# Mutations in a minibinder against a UspA family protein

The target is a nucleotide-binding universal stress UspA family protein from Burkholderiales.

Target sequence: MSAAECLVMKNAPRKPYRRVLIAVDGSGNSDCQIRQAHELAPDAELIVVHAMDHYQGNRAGFSNAFDDELRELRIRQHERALDMMTRLLENCGVPLRKAVKVAEFGHAPELILDKERQFAADLVVIGQASKSWFRRLFFGGTTSRILARTQCDVLIVPAKEHGLTGTM

Starting binder sequence: MRELRVEELDPEDPRFKRALAHYRRTGEPIAFWVEYKGKWVELLLIKDPKTGEPIIRVLREED

Here is the predicted structure of the unmutated complex.
Amino acid sequence: MSAAECLVMKNAPRKPYRRVLIAVDGSGNSDCQIRQAHELAPDAELIVVHAMDHYQGNRAGFSNAFDDELRELRIRQHERALDMMTRLLENCGVPLRKAVKVAEFGHAPELILDKERQFAADLVVIGQASKSWFRRLFFGGTTSRILARTQCDVLIVPAKEHGLTGTM
Amino acid sequence: MRELRVEELDPEDPRFKRALAHYRRTGEPIAFWVEYKGKWVELLLIKDPKTGEPIIRVLREED
């Protein structure tokens, strides 16, 4: 009974969505994003995407022959992110076979826009995180940038809450 | 027995084709489902750090 999702249509209404990109951050709103996407487009392929923060490893600044160990650690980090996405899908009752999962290091808006084009998504689903969305970046922030630059429809799923929204 | 060779997969499978395109474009891992030998399996396509060639690991199989 909370805030309603918001569908921003950029295209003429009409075929069932075939490829839905869902950008999740692992917070408590991620389940709602997946559920809403599946309900809106039950036959669509889902492309679940997570932007991983660089661990701020640029402070280390290393790049040499010993980076093989760091690459293995990054692979395991990808696997953990993919497992998180699997659990989200299972919790939402979404058949796992309908989903492609991608985790990449990078910033969420740029990753989302890149994957929209790469996977030819016809719907992008983003969450509206609680208070972090209202920091100094909200008007020029992630949601606004995505809305201005996507070519497909966008579903914005509000945080499901009362005040508390997975922010730590 | 947790890896497959690329040649074992159907090159016309649209899920595999898209995973390969992602790999070729980005070099980044992607997890995707295909039907393999009568079962659905989830695969992880990653870049071999030594050779740069694709490695395909089996993440799960559907019973």

All structures and outcomes here are computed rather than measured, with each mutant's effect inferred from how a structure prediction model scores its interface.

## E42S and R57I

The binder mutant E42S/R57I scores far below the starting design, which remains the running best. Binder E42, on strand 3, forms a salt bridge with target K101, while binder R57 only grazes target I75. The mutant cannot be placed reliably. Serine is short and uncharged, so losing the bridge is the likelier cause, though neither mutation is tested alone.

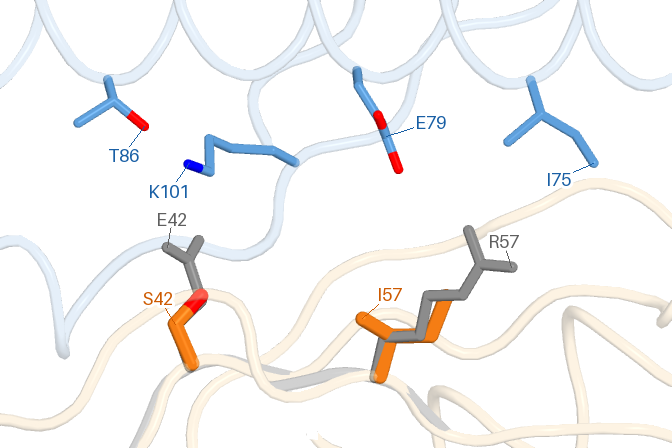
E42S and R57I laid onto the earlier pose, with old side chains gray, new ones orange and target I75, E79, T86 and K101 blue. Each close-up shows one of several predicted models, with close polar atoms joined by dashes; only those that persist from model to model count as bonds in the text.

## A31E and W40Q

With A31E and W40Q, predicted affinity falls sharply, and both are dropped. Binder A31, on strand 2, lies against target L82 and shares a backbone hydrogen bond with target K101; binder W40 rests on target R97. No dependable complex emerges. Glutamate may crowd the backbone pairing, and glutamine lacks tryptophan's broad packing face.

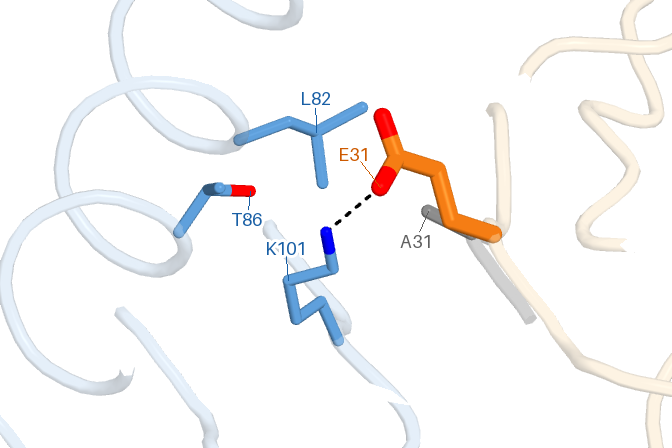
A31E beside target L82, T86 and K101.

## E3Y and E8D

E3Y with E8D scores above the starting design and becomes the running best. Neither position contacts the target consistently, before or after. Elsewhere, binder E28 gains a hydrogen bond to target H78, and binder R15 loses one to the backbone of target R97. This exchange does not clearly explain the gain.

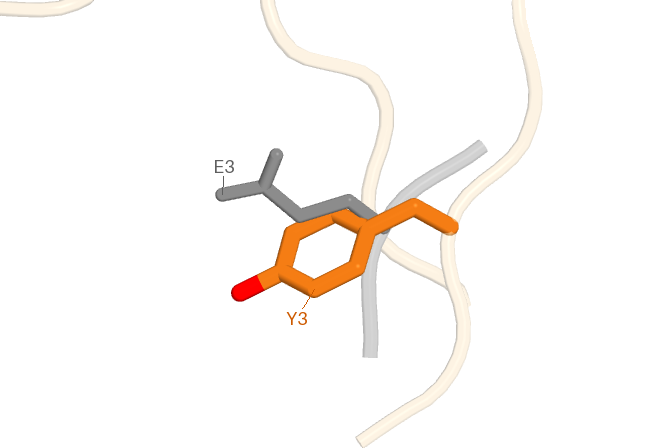
E3Y, with no target residue near enough to draw.

## R60M and E62K

R60M and E62K bring a large fall in predicted affinity and are not kept. Binder position 60 packs against target L96 as either residue, and methionine removes a positive charge near target K101. However, binder E62 loses its salt bridge with target R97, and the new lysine merely brushes target L96. Binder R15 regains its hydrogen bond, binder E28 loses its bond to target H78, and binder H22 and R25 pack against target Q118. The charge reversal plausibly outweighs the gains.

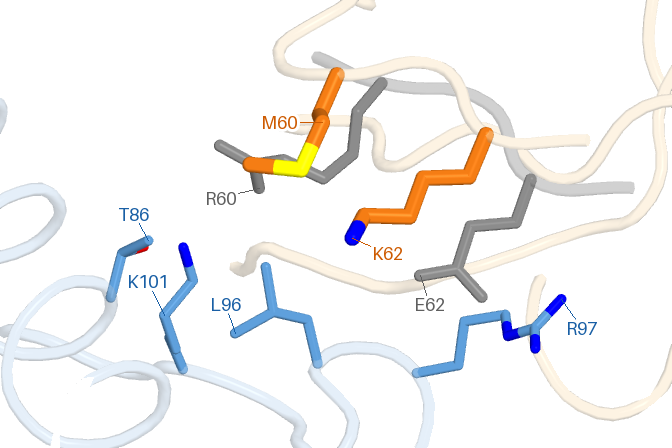
R60M and E62K with target T86, L96, R97 and K101.

## E28L and K50Y

The E28L/K50Y mutant scores far below the running best and is discarded. Binder E28, in a loop, hydrogen bonds to target H78 and lies against target E104, whereas binder K50 hardly reaches target D68. The mutant's placement is uncertain, but leucine may be a poor match for those polar neighbours.

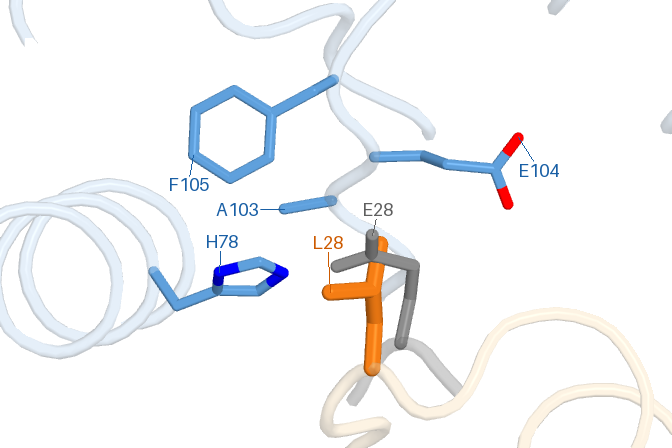
E28L among target H78, A103, E104 and F105.

## H22Y and E28K

Predicted affinity rises with H22Y and E28K, and both are carried forward. On the binder helix, H22 contacts target V102 and hydrogen bonds to target Q118. The longer tyrosine instead hydrogen bonds to target E104 and K115 while packing against Q118 and F119.

Binder K28 gives up the bond to target H78 but stays against target E104, where a positive charge probably fits better than a negative one. Binder R15 recovers its bond to target R97 and binder L44 gains contact with target H78, while binder R25 loses its salt bridge to target D114 and its closeness to target K115. Either mutation could account for the rise.

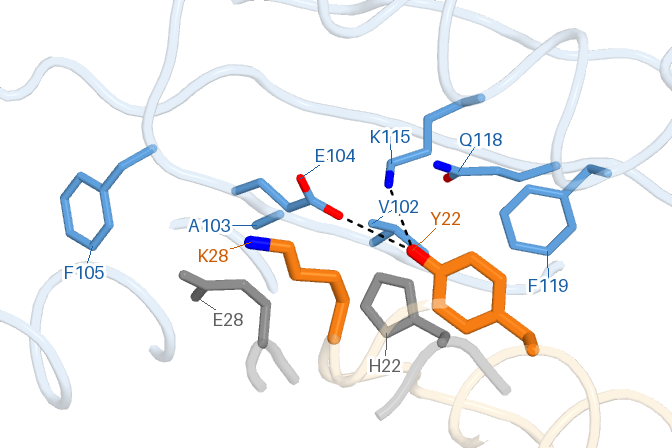
H22Y and E28K with target V102, E104, K115, Q118 and F119.

## V6L and K47E

Adding V6L and K47E puts the mutant far below the running best, which stands. Neither original residue has a lasting contact with the target, and the mutant has no reliable docking position. The contacts do not explain this loss.

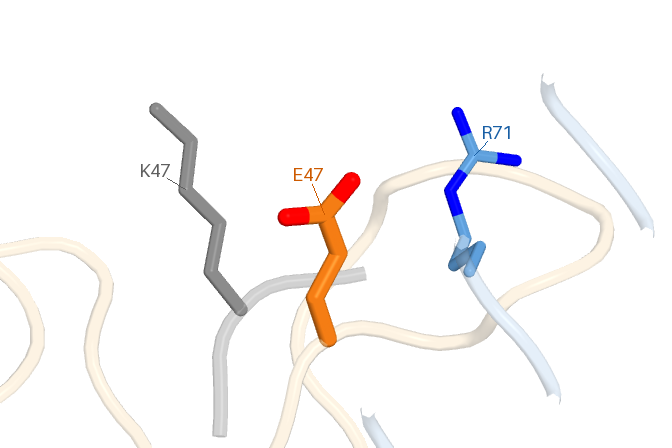
K47E near target R71.

## A31I and L44S

Predicted affinity falls steeply for A31I with L44S, so neither is retained. Binder A31 pairs with the backbone of target K101, and binder L44, on strand 3, packs against target H78 and L82. The model cannot settle on a complex. Branched isoleucine may obstruct the pairing, while serine probably leaves the target helix poorly covered.

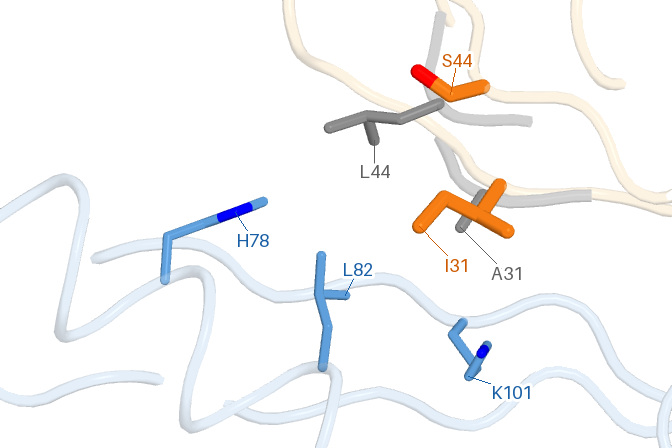
A31I and L44S facing target H78, L82 and K101.

## R25N and E53K

R25N with E53K scores level with the running best and is not adopted. Binder R25 hydrogen bonds to the backbone of target Q118, while asparagine makes no persistent contact. Binder position 53 has none in either form. The arginine's bond therefore seems dispensable.

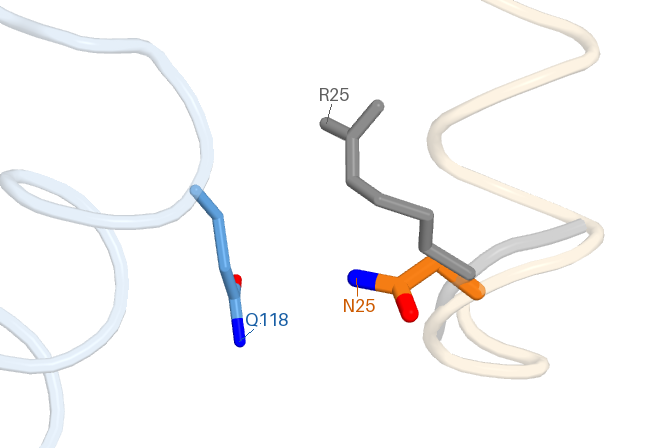
R25N near target Q118.

## R18N and L44G

R18N and L44G together score far below the running best and are dropped. Binder R18 forms a salt bridge with target E45 and leans on target F119. Asparagine lacks its charge and reach, and glycine removes the binder side chain covering target H78 and L82. Either loss could explain why no convincing complex is predicted.

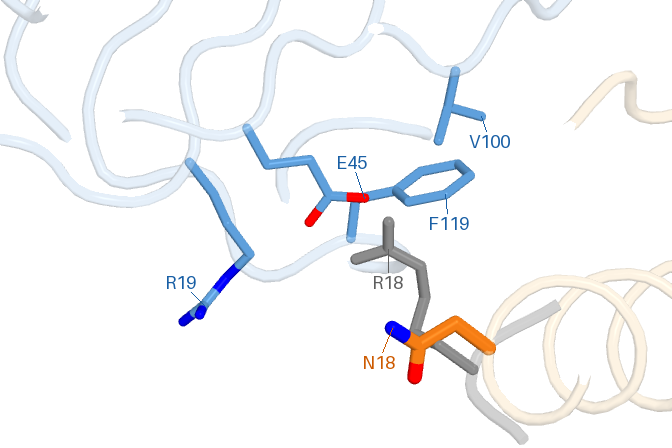
R18N with target R19, E45, V100 and F119.

## R25K and K28Q

With R25K and K28Q, predicted affinity falls, leaving the running best unchanged. Binder K25 only skims target Q118, and binder Q28 still lies against target E104, though without a complementary charge. Binder Y22 also loses its hydrogen bond to target K115, and binder L44 its contact with target H78. Since binder position 25 appears to tolerate asparagine, K28Q is the stronger suspect.

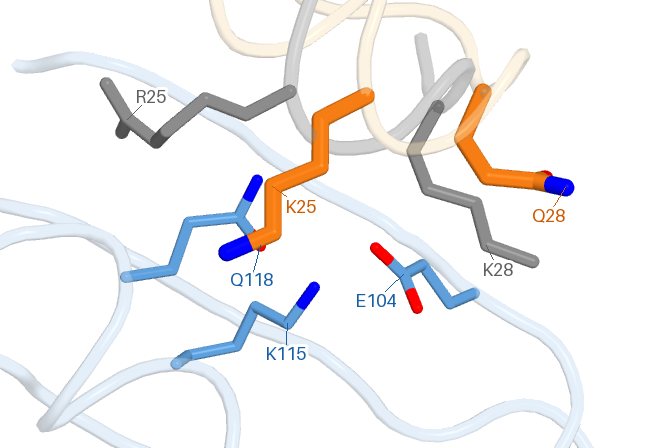
K28Q and R25K beside target E104, K115 and Q118.

## K28Q and L43A

Paired with L43A, K28Q scores below the running best and is set aside. Contact with target E104 persists, and binder position 43 has no regular target partner either way. This second decline supports a preference for lysine over glutamine, although the smaller alanine could also loosen the binder's own fold.

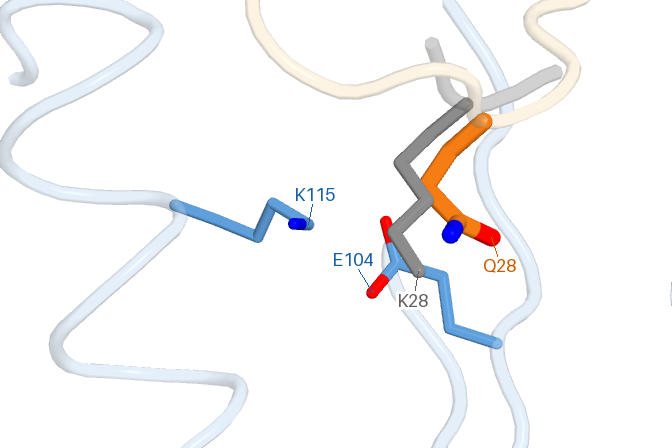
K28Q with target E104 and K115.

## R15H and E42D

A large fall in predicted affinity follows R15H and E42D, and the pair is rejected. Binder R15 reaches the backbone of target R97, and binder E42 bridges to target K101. Both replacements are shorter, and the mutant's position is unresolved. Aspartate keeps the negative charge, so reach may matter at one or both sites.

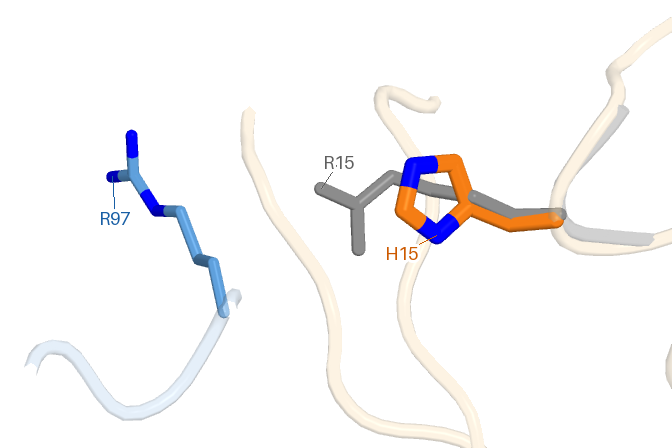
R15H laid onto the earlier pose, next to target R97.

## R2A and K28R

The R2A/K28R mutant scores below the running best and is not kept. Binder R28 preserves the packing against target E104 and adds a salt bridge to it, while binder position 2 has no stable contact as either residue. The contacts leave the decline unexplained: an added salt bridge does not guarantee higher predicted affinity.

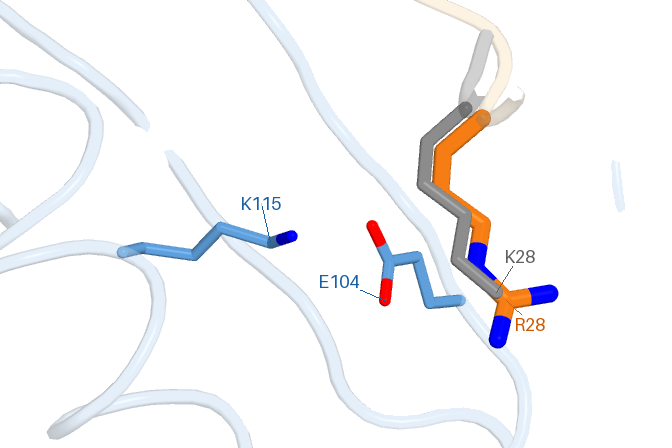
K28R beside target E104 and K115.

## P29A and E42K

Predicted affinity falls heavily with P29A and E42K, which are discarded. Binder P29 originally rests on target H78, and binder E42 pairs with target K101. The mutant docks differently, with binder A29 pairing with the backbone of target I156 and binder K42 hydrogen bonding to target L147, T150 and C152. Repulsion between the new lysine and target K101 may disfavor the original site.

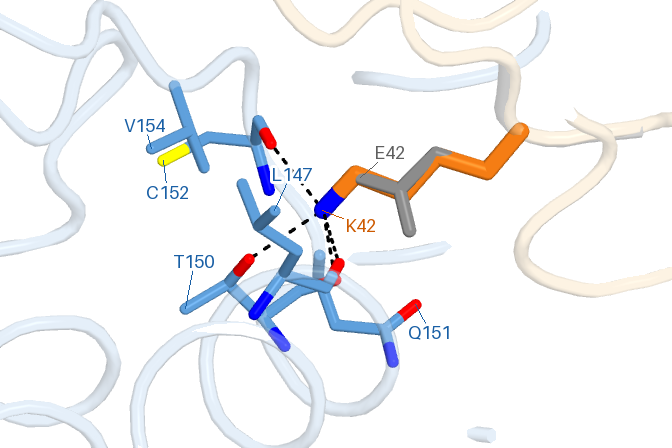
E42K with the old binder laid onto the new pose, near target L147, T150, Q151, C152 and V154.

## R18N and I30T

Combining R18N with I30T scores far below the running best, which is retained. Binder I30 sits on a hydrophobic patch of target V100, V102 and F119, and binder R18 engages target E45 and F119. No trustworthy arrangement emerges. Smaller, polar threonine probably suits the patch poorly, but R18N is shared with another steep loss and could suffice.

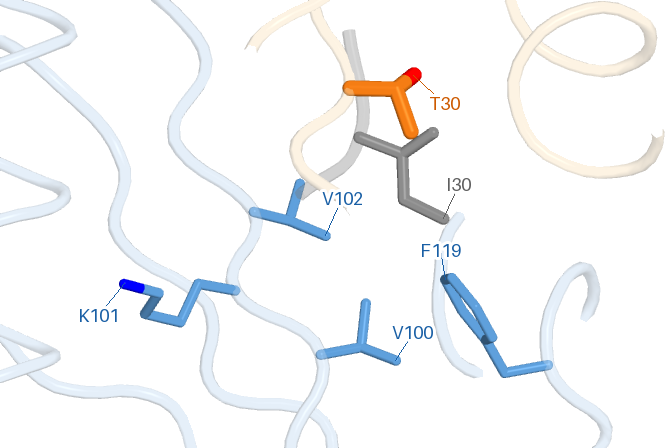
I30T against target V100, K101, V102 and F119.

## P29M and L44Y

For P29M with L44Y, predicted affinity falls markedly, and neither goes forward. Binder P29 and L44 both touch target H78, and the leucine also covers target L82. The mutant cannot be positioned with confidence. Methionine may relax a loop that proline stiffens, and tyrosine may be too bulky against the target helix.

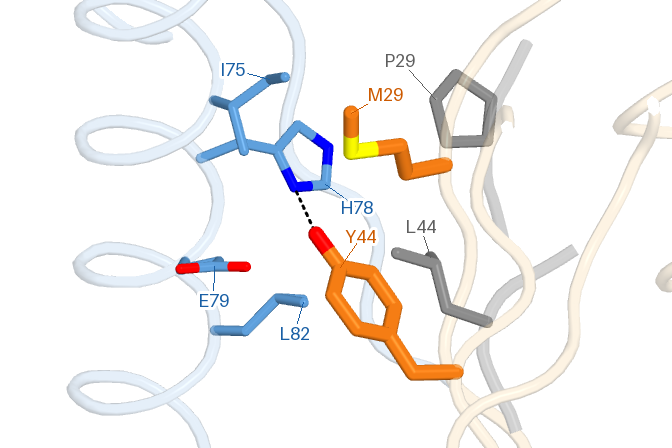
L44Y and P29M along target I75, H78, E79 and L82.

## E62P and D63N

E62P and D63N score far below the running best and are left out. In the running best, binder E62 only grazes target R97, and binder D63 has no consistent partner. Such light contact hardly explains the mutant's uncertain placement. Proline, lacking a backbone amide hydrogen, might distort the end of binder strand 4.

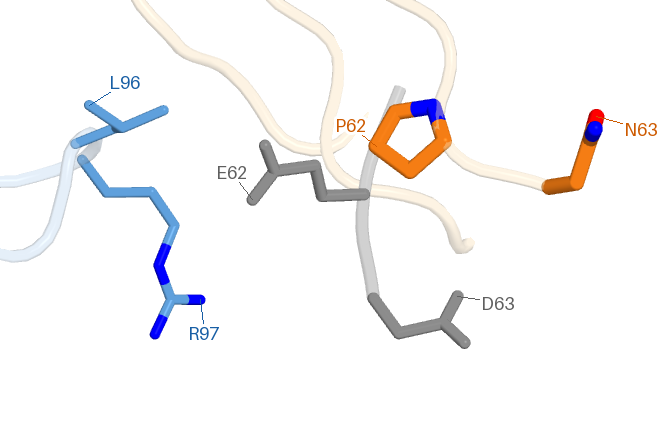
E62P and D63N near target L96 and R97.

## F16W and I46M

With F16W and I46M, predicted affinity rises, and the mutant becomes the running best. Neither binder position, on the helix and strand 3 respectively, holds a target contact before or after. Altered packing within the binder is a possible cause, but the interface contacts offer no explanation.

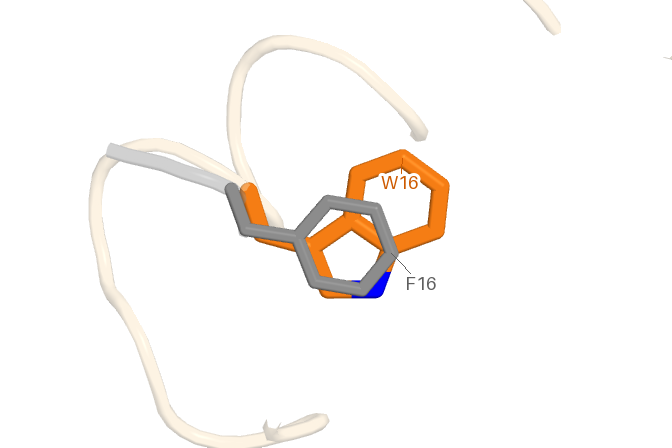
F16W, with no target residue close enough to show.

## Final design

The overall best carries E3Y, E8D, F16W, H22Y, E28K and I46M. It scores far above the start, and its interface is predicted with confidence.

Final sequence: MRYLRVEDLDPEDPRWKRALAYYRRTGKPIAFWVEYKGKWVELLLMKDPKTGEPIIRVLREED

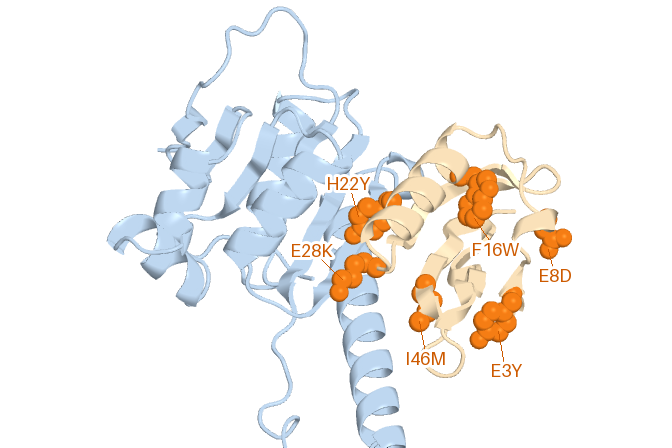
The final complex, with the target pale blue, the binder pale orange and side chains that differ from the start as orange spheres.

## What the predictions favor

Because the mutations come in pairs, preferences at single positions are inferences. At the centre, the predictions favor a small binder A31 pairing with the backbone of target K101, and a full-length acidic binder E42 meeting that lysine's charge. Hydrophobic binder I30 covers target V100 and F119, medium-sized binder L44 fits against target H78 and L82, and binder P29 also rests on target H78.

On the binder helix, they favor a long, positive R18 for target E45 and an aromatic, hydrogen-bonding Y22 for target E104, K115, Q118 and F119. At binder position 28, beside target E104, designs with lysine fare best. Around target L96 and R97, binder W33, W40 and R60 supply packing, binder R15 a hydrogen bond and binder E62 a salt bridge. Binder R57 bridges to target E79, while binder R25 appears replaceable.

The predictions disfavor designs that shorten binder E42 or reverse its charge, enlarge A31, make L44 much smaller or larger, put a polar residue at I30, or replace R18, P29 or E62. Binder positions without target contacts also need care, since mutations there accompany both rises and steep falls in predicted affinity.